Reshaping a minibinder against an actinomycete GAF domain protein

A leucine midway between two prolines, just where a loop gives way to a helix, marks the site studied here. The target was a GAF domain-containing protein from Actinomycetes, possibly a single domain of it, and the binder was a helical protein of 94 residues. All structures and changes in binding were computed, and none was measured.

Target: MAVYRAPMRSRSDEIDAHATRDRARRLGLCGFGRLTKSPAEQESLNRRVTRFTEVENGSFVWTRDDEGLFWLGRITGPYEYDTDDAAAAVDLVHVRPCDWLAEPLLEPNVPAAVIETFRRGGRNFQQTHHPSVDAETQRIWDSQRET

Starting binder: MTEEQRRRRRTLLHNLRKLIADLKELIRERKKAGGEEREEIDKNYRRHKKAAKLLFRKFAKIIKEFGPDPELEKEAKELIKLLEEYERAKRRSR

Predicted structure:
Amino acid sequence: MAVYRAPMRSRSDEIDAHATRDRARRLGLCGFGRLTKSPAEQESLNRRVTRFTEVENGSFVWTRDDEGLFWLGRITGPYEYDTDDAAAAVDLVHVRPCDWLAEPLLEPNVPAAVIETFRRGGRNFQQTHHPSVDAETQRIWDSQRET
Amino acid sequence: MTEEQRRRRRTLLHNLRKLIADLKELIRERKKAGGEEREEIDKNYRRHKKAAKLLFRKFAKIIKEFGPDPELEKEAKELIKLLEEYERAKRRSR
Repeated sequence: MAVYRAPMRSRSDEIDAHATRDRARRLGLCGFGRLTKSPAEQESLNRRVTRFTEVENGSFVWTRDDEGLFWLGRITGPYEYDTDDAAAAVDLVHVRPCDWLAEPLLEPNVPAAVIETFRRGGRNFQQTHHPSVDAETQRIWDSQRET
Repeated sequence: MTEEQRRRRRTLLHNLRKLIADLKELIRERKKAGGEEREEIDKNYRRHKKAAKLLFRKFAKIIKEFGPDPELEKEAKELIKLLEEYERAKRRSR
């Protein structure tokens, strides 16, 4: 299955990314926000929403928390725009159901391609392309589900 | 402790134990390796050492917030011991 990164960090610096990712993990969601700083960002957001709705169920998603730990999840359902005020409060309104593993992973146990994409920074949901990342992620998922 | 605090403690304990297991494996692998293979193992060790520094910061924070925790302290001490063991092995093989 394809592998994605989801920083789940609002474009607004007033939104605490920890709160955004906490809502995602607590409610079994992944996605991104609607806040933008320019018309160019709005156009980029529109394209990202379209691509996000087209992501295949069963695709893997990585996110990195504020403490340097990595979380792995799997998208399990269709796109939704979340109209809850609590979703808007953390800017997590473009969402899909996501089955997150119960425990985070330490960096040495995370695929190198995933670490690299988060090291570069950025706030976009996007696919992680690398010859081995799909297989590595699948092995980690299968291994962690057994515990 | 609150529910959130219990989760933070549980996750730290889990990660300490995982890192300990990984370091034990790296130590075993390094003993059998030579040359280029040893260099690769040492590169992986540096990644694990970085992770250990993160866990020590989390450990210190939890002790400050919740007070002493013998189980966490036991695992933190074991982690330190393994890091020291690895560093000694690196110095001997230089």

That leucine was the target's Leu106. In the starting model, the binder's first helix met it with Asn15 and Leu19, and the second with Ala51 and Leu55. Each candidate carried swaps in the binder and was compared with the running best, initially the starting design.

The first candidate had phenylalanine in place of His14 and tryptophan in place of Arg47, and was predicted to improve binding greatly. The binder shifted on the target. On the first helix, His14 had rested against the target's Glu103, whereas Phe14 met Leu105, Asn109 and Gln144. On the second, Trp47 gave up the arginine's hydrogen bond to the target's Pro108 backbone but lay against both Glu107 and Pro108. Aromatic rings plausibly covered these surfaces better, though neither swap was tested alone. This became the running best.

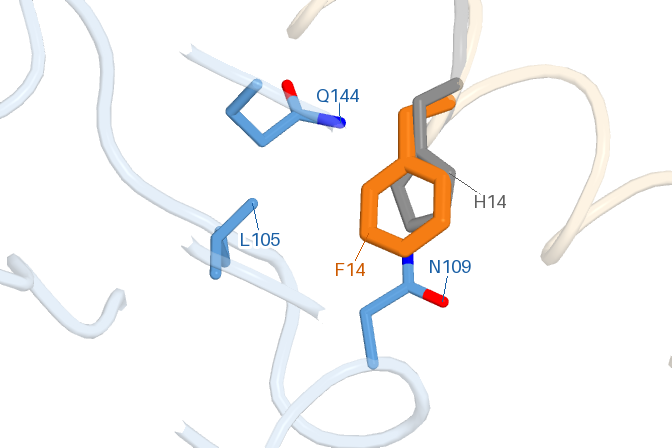
Phenylalanine (orange) in place of His14 (gray, overlaid on the new pose), with target Leu105, Asn109 and Gln144 in blue. Here and below, any dashes link polar atoms that lie close in one sampled model; the discussion ignores those that don't recur across predictions.

Histidine in place of both Phe14 and Asn15, with leucine in place of Ala51, came out far behind in the prediction. No reliable binding arrangement emerged. Asn15 had hydrogen-bonded to the target's Asn109 and to the backbone of Pro104 and Leu106, a pattern that a ring may not reproduce. Ala51, already touching the target's Leu106, may have had little room to grow.

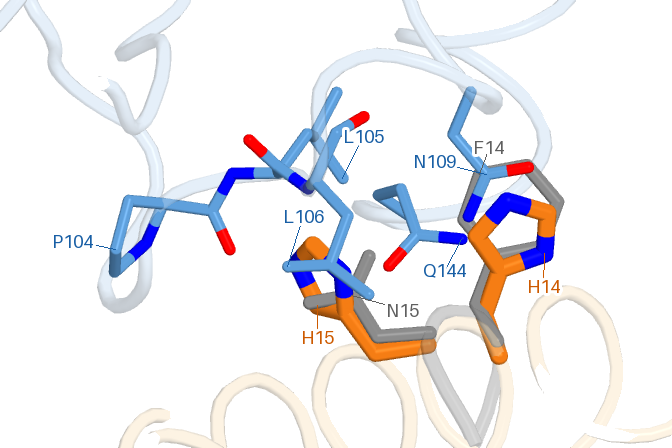
Histidines in place of Phe14 and Asn15, overlaid on the earlier pose by target Pro104, Leu105, Leu106, Asn109 and Gln144.

Tryptophan in place of Arg7, proline in place of Leu54 and tyrosine in place of Leu55 were together strongly disfavored by the calculation. The binder's placement became uncertain. The first swap removed a positive charge near the target's Arg145, but the others replaced second-helix leucines that had touched its Leu69 and Leu106. Proline, lacking a backbone amide hydrogen, may also have disrupted that helix.

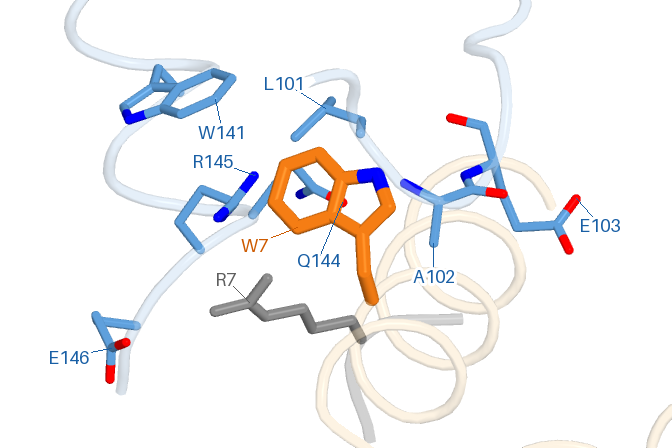
Tryptophan in place of Arg7, overlaid on the earlier pose near target Glu103, Trp141 and Arg145.

The next candidate, with serine in place of Thr2, leucine in place of Lys58 and lysine in place of Arg91, was expected to help considerably. Positions 2 and 91 made no lasting contact with the target, so position 58 on the second helix was the likeliest cause. The lysine had formed a salt bridge with the target's Glu103 and touched Pro104. Leucine lost the bridge but spanned Pro104 and Leu69, suggesting that nonpolar contact was worth more here. Elsewhere, Phe14 reached the target's Ile140, Leu19 reached Pro108, and Trp47 hydrogen-bonded to Glu107. All three swaps were carried forward in the new running best.

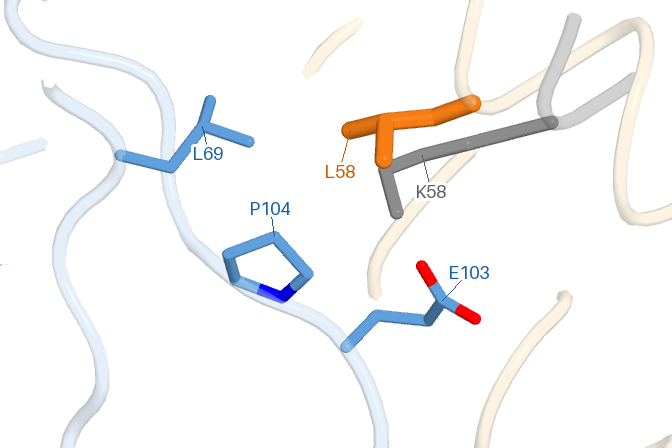
Leucine in place of Lys58, beside target Leu69, Glu103 and Pro104.

Glutamate in place of both Arg7 and Phe14 was predicted to impair binding severely. The model could not settle on a complex. An acid at position 7 might have complemented the target's Arg145, but one at position 14 would have brought charge against its Leu105 and Ile140, probably a greater cost.

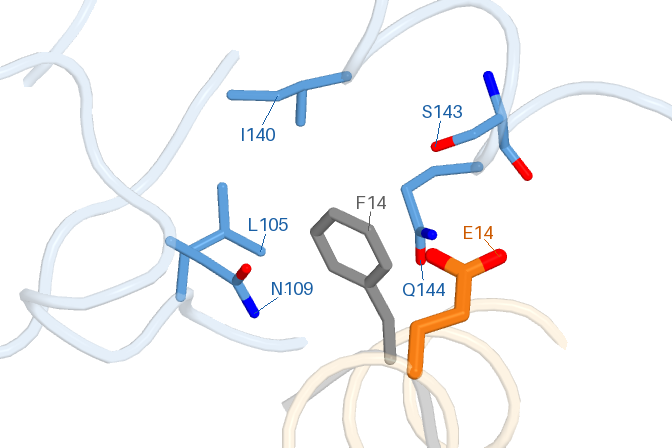
Glutamate in place of Phe14, overlaid on the earlier pose by target Leu105, Asn109, Ile140 and Gln144.

Valine in place of Phe14, with asparagine in place of Leu54, was predicted to be highly deleterious. No trustworthy complex was found. Valine is nonpolar but perhaps too short to reach the target's Leu105 and Ile140 as the ring had, while asparagine offered a polar amide to its Leu69.

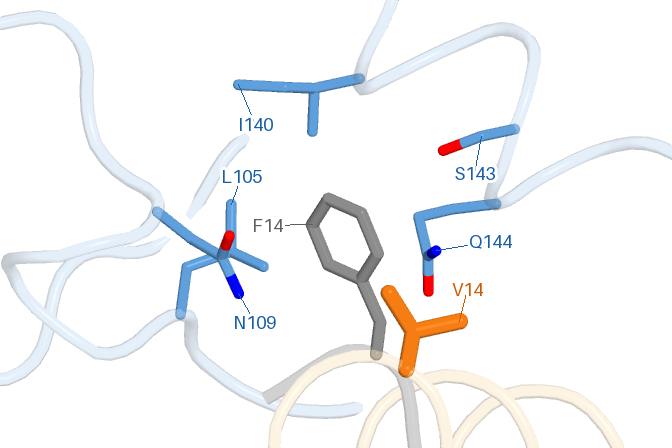
Valine in place of Phe14, overlaid on the earlier pose by target Leu105, Asn109, Ile140 and Gln144.

With phenylalanine in place of both Leu54 and Leu58, the candidate came out well behind in the prediction. Both rings still touched the target's Leu69, Phe58 kept Pro104, and Phe54 added Glu67. The contacts therefore did not explain the loss, although two bulky rings on neighboring helical turns may have fitted less comfortably than leucines.

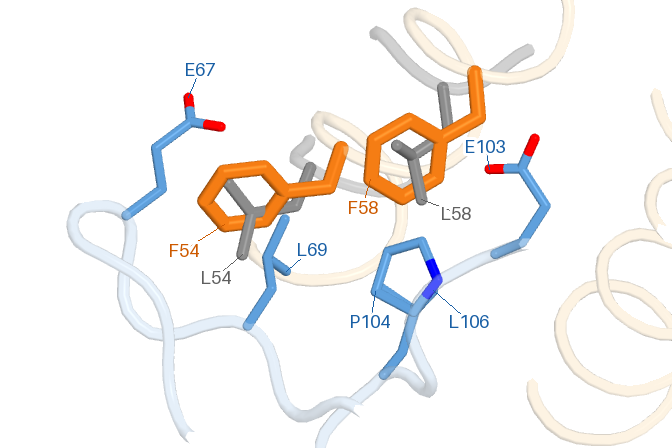
Phenylalanines in place of Leu54 and Leu58, near target Glu67, Leu69 and Pro104.

Arginine in place of Thr11, isoleucine in place of Leu19 and glutamate in place of Leu54 were expected to hurt badly. The calculation left the binder without a definite position. Thr11, on the first helix, had touched the target's Glu103 and hydrogen-bonded to Gln144, a space perhaps too tight for arginine. Isoleucine altered the shape facing the target's Leu106 and Pro108, and glutamate set a charge beside its Leu69. Any of these could have contributed.

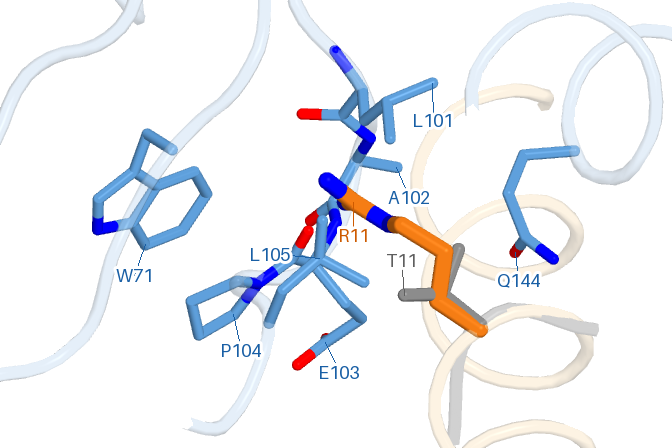
Arginine in place of Thr11, overlaid on the earlier pose near target Glu103, Leu105 and Gln144.

Glutamine in place of Leu55, with isoleucine in place of Leu58, was heavily disfavored by the calculation. No dependable arrangement resulted. Glutamine made a partner of the target's Leu106 polar, and isoleucine, which branches nearer the backbone, may not have spanned its Leu69 and Pro104 as leucine did.

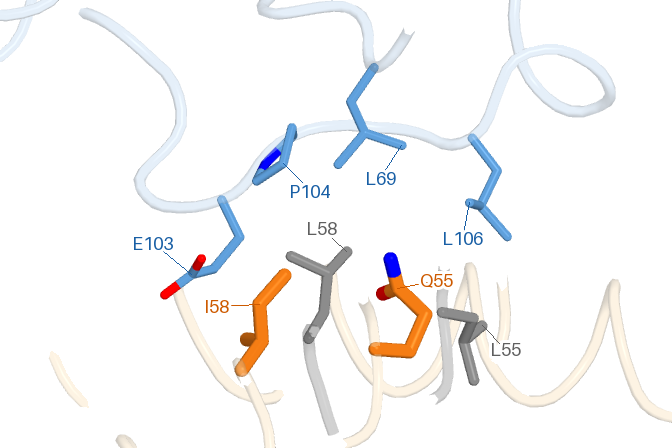
Glutamine in place of Leu55 and isoleucine in place of Leu58, near target Leu69, Pro104 and Leu106.

Arginine in place of Lys18 and asparagine in place of Leu19 were predicted to impair binding markedly. Arg18, on the first helix, kept the lysine's contacts with the target's Pro108 and Asn109 and added a hydrogen bond to the Pro108 backbone. Asn19, however, lost Pro108 and only grazed Leu106. The contacts gained earlier between Phe14 and Ile140, Trp47 and Glu107, and Leu58 and Leu69 also vanished, suggesting that the interface had loosened more widely.

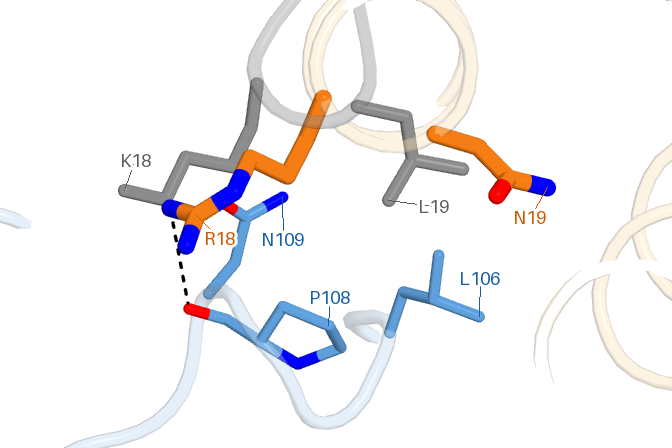
Arginine in place of Lys18 and asparagine in place of Leu19, beside target Leu106, Pro108 and Asn109.

A candidate with tryptophan in place of Phe14, lysine in place of Leu19 and proline in place of Leu58 fell far behind in the prediction. The binder sat differently. Trp14 kept the target's Leu105, touched Glu103 and hydrogen-bonded to Gln144, but left Asn109 and Ile140. Lys19 traded the target's Leu106 and Pro108 for a hydrogen bond to Asn109, and Pro58 held no steady contact. The new polar bonds apparently could not repay the lost nonpolar contact.

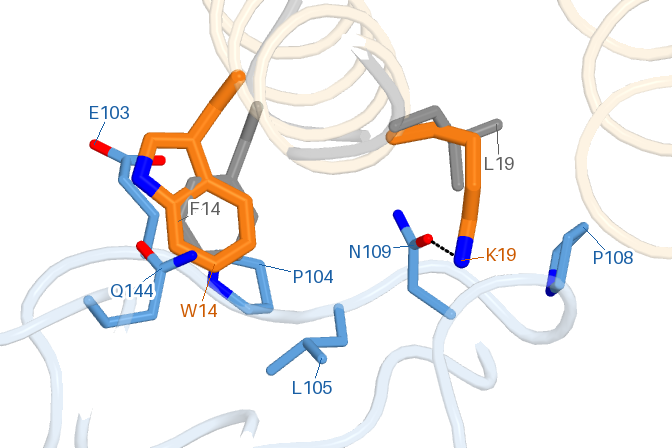
Tryptophan in place of Phe14 and lysine in place of Leu19, with the old binder overlaid on the new pose by target Leu105, Asn109 and Gln144.

Histidine in place of Asn15, with phenylalanine in place of Leu58, was predicted to be strongly deleterious. The binding arrangement could not be established. Phe58 had earlier been compatible with a modelled complex, so suspicion fell on the loss of Asn15 and its hydrogen bonds to the target's loop.

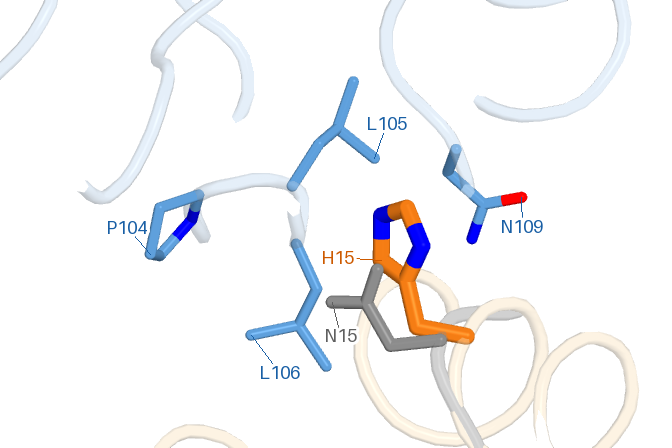
Histidine in place of Asn15, overlaid on the earlier pose by target Pro104, Leu106 and Asn109.

Asparagine in place of Arg8, threonine in place of Phe14 and phenylalanine in place of Asn15 were expected to hurt greatly. No convincing complex formed in the model. Arg8, early in the first helix, had lain against the target's Ala102 and made a salt bridge with Glu103. Its charge, the ring at 14 and the amide at 15 all went at once, so their effects could not be separated.

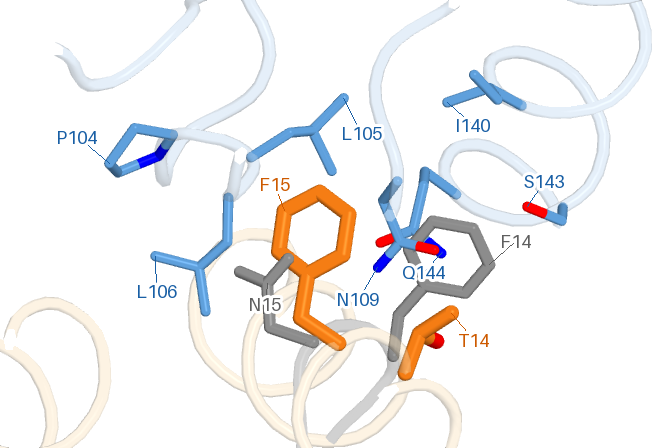
Threonine in place of Phe14 and phenylalanine in place of Asn15, overlaid on the earlier pose near target Leu105, Leu106 and Asn109.

The calculation strongly disfavored tyrosine in place of Arg8 together with phenylalanine in place of Leu54. The binder again lacked a reliable placement. Tyrosine could not replace the salt bridge to the target's Glu103, and the ring facing its Leu69 had already featured in one predicted loss.

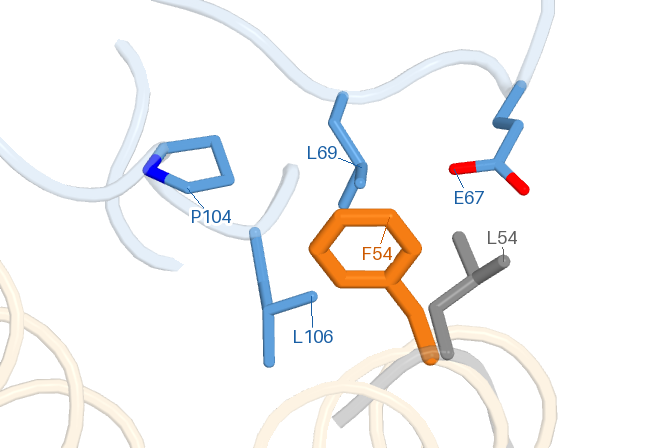
Phenylalanine in place of Leu54, overlaid on the earlier pose near target Glu67 and Leu69.

Methionine in place of Phe14, with phenylalanine in place of Asn15, was predicted to impair binding sharply. The complex remained unresolved. Flexible methionine may have been a poor substitute for a flat ring against the target's Leu105 and Ile140, and the side chain of Phe15 could not hydrogen-bond to the target's backbone.

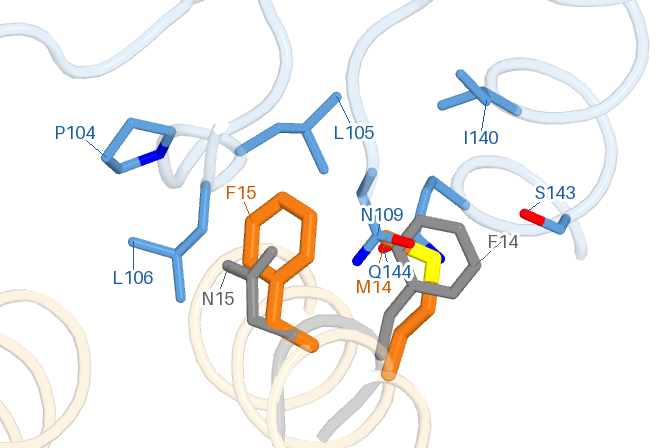
Methionine in place of Phe14 and phenylalanine in place of Asn15, overlaid on the earlier pose near target Leu105, Leu106 and Ile140.

Lysine in place of Arg8 and tyrosine in place of Leu58 came out far behind in the prediction. No credible arrangement was obtained. Lysine kept the charge facing the target's Glu103 but lacked arginine's broad hydrogen-bonding group, while tyrosine may have been too bulky between its Leu69 and Pro104.

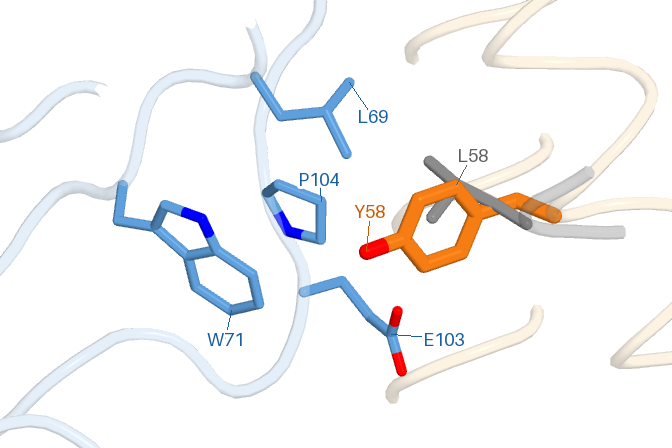
Tyrosine in place of Leu58, near target Leu69, Trp71 and Pro104.

The best design overall was the fourth candidate, carrying Ser2, Phe14, Trp47, Leu58 and Lys91. It was predicted to bind far better than the starting design, and its interface was modelled with confidence.

Final binder: MSEEQRRRRRTLLFNLRKLIADLKELIRERKKAGGEEREEIDKNYRWHKKAAKLLFRLFAKIIKEFGPDPELEKEAKELIKLLEEYERAKKRSR

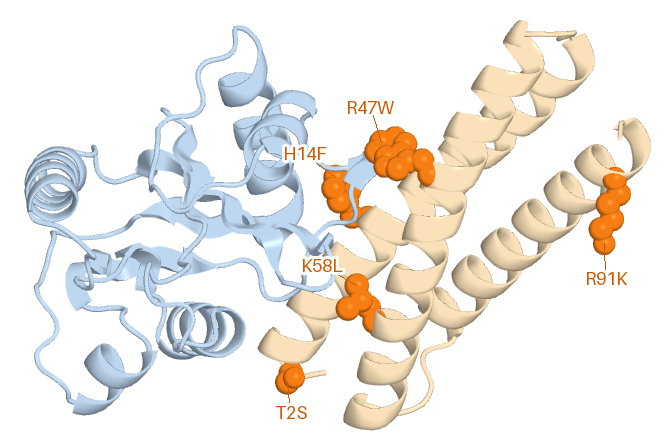
The final complex, with the target in pale blue, the binder in pale orange and side chains that differ from the start as orange spheres.

Because swaps always came in groups, the preferences at single positions are inferences. The predictions favor nonpolar cover around the target's Leu106 and Pro108, supplied by the binder's Leu19, Ala51, Leu55 and Trp47. They favor phenylalanine at binder position 14, against the target's Leu105 and Ile140, and leucines at 54 and 58, over its Leu69. Polar groups are favored where they have definite partners: the binder's Asn15 with the target's loop backbone and Asn109, Thr11 with Gln144, and Arg8 with Glu103.

The predictions argue against small or charged residues at binder position 14, rings at 15, polar replacements for the interface leucines, and aromatics or prolines at 54 and 58. On this target, an added hydrogen bond was not expected to make up for lost nonpolar contact.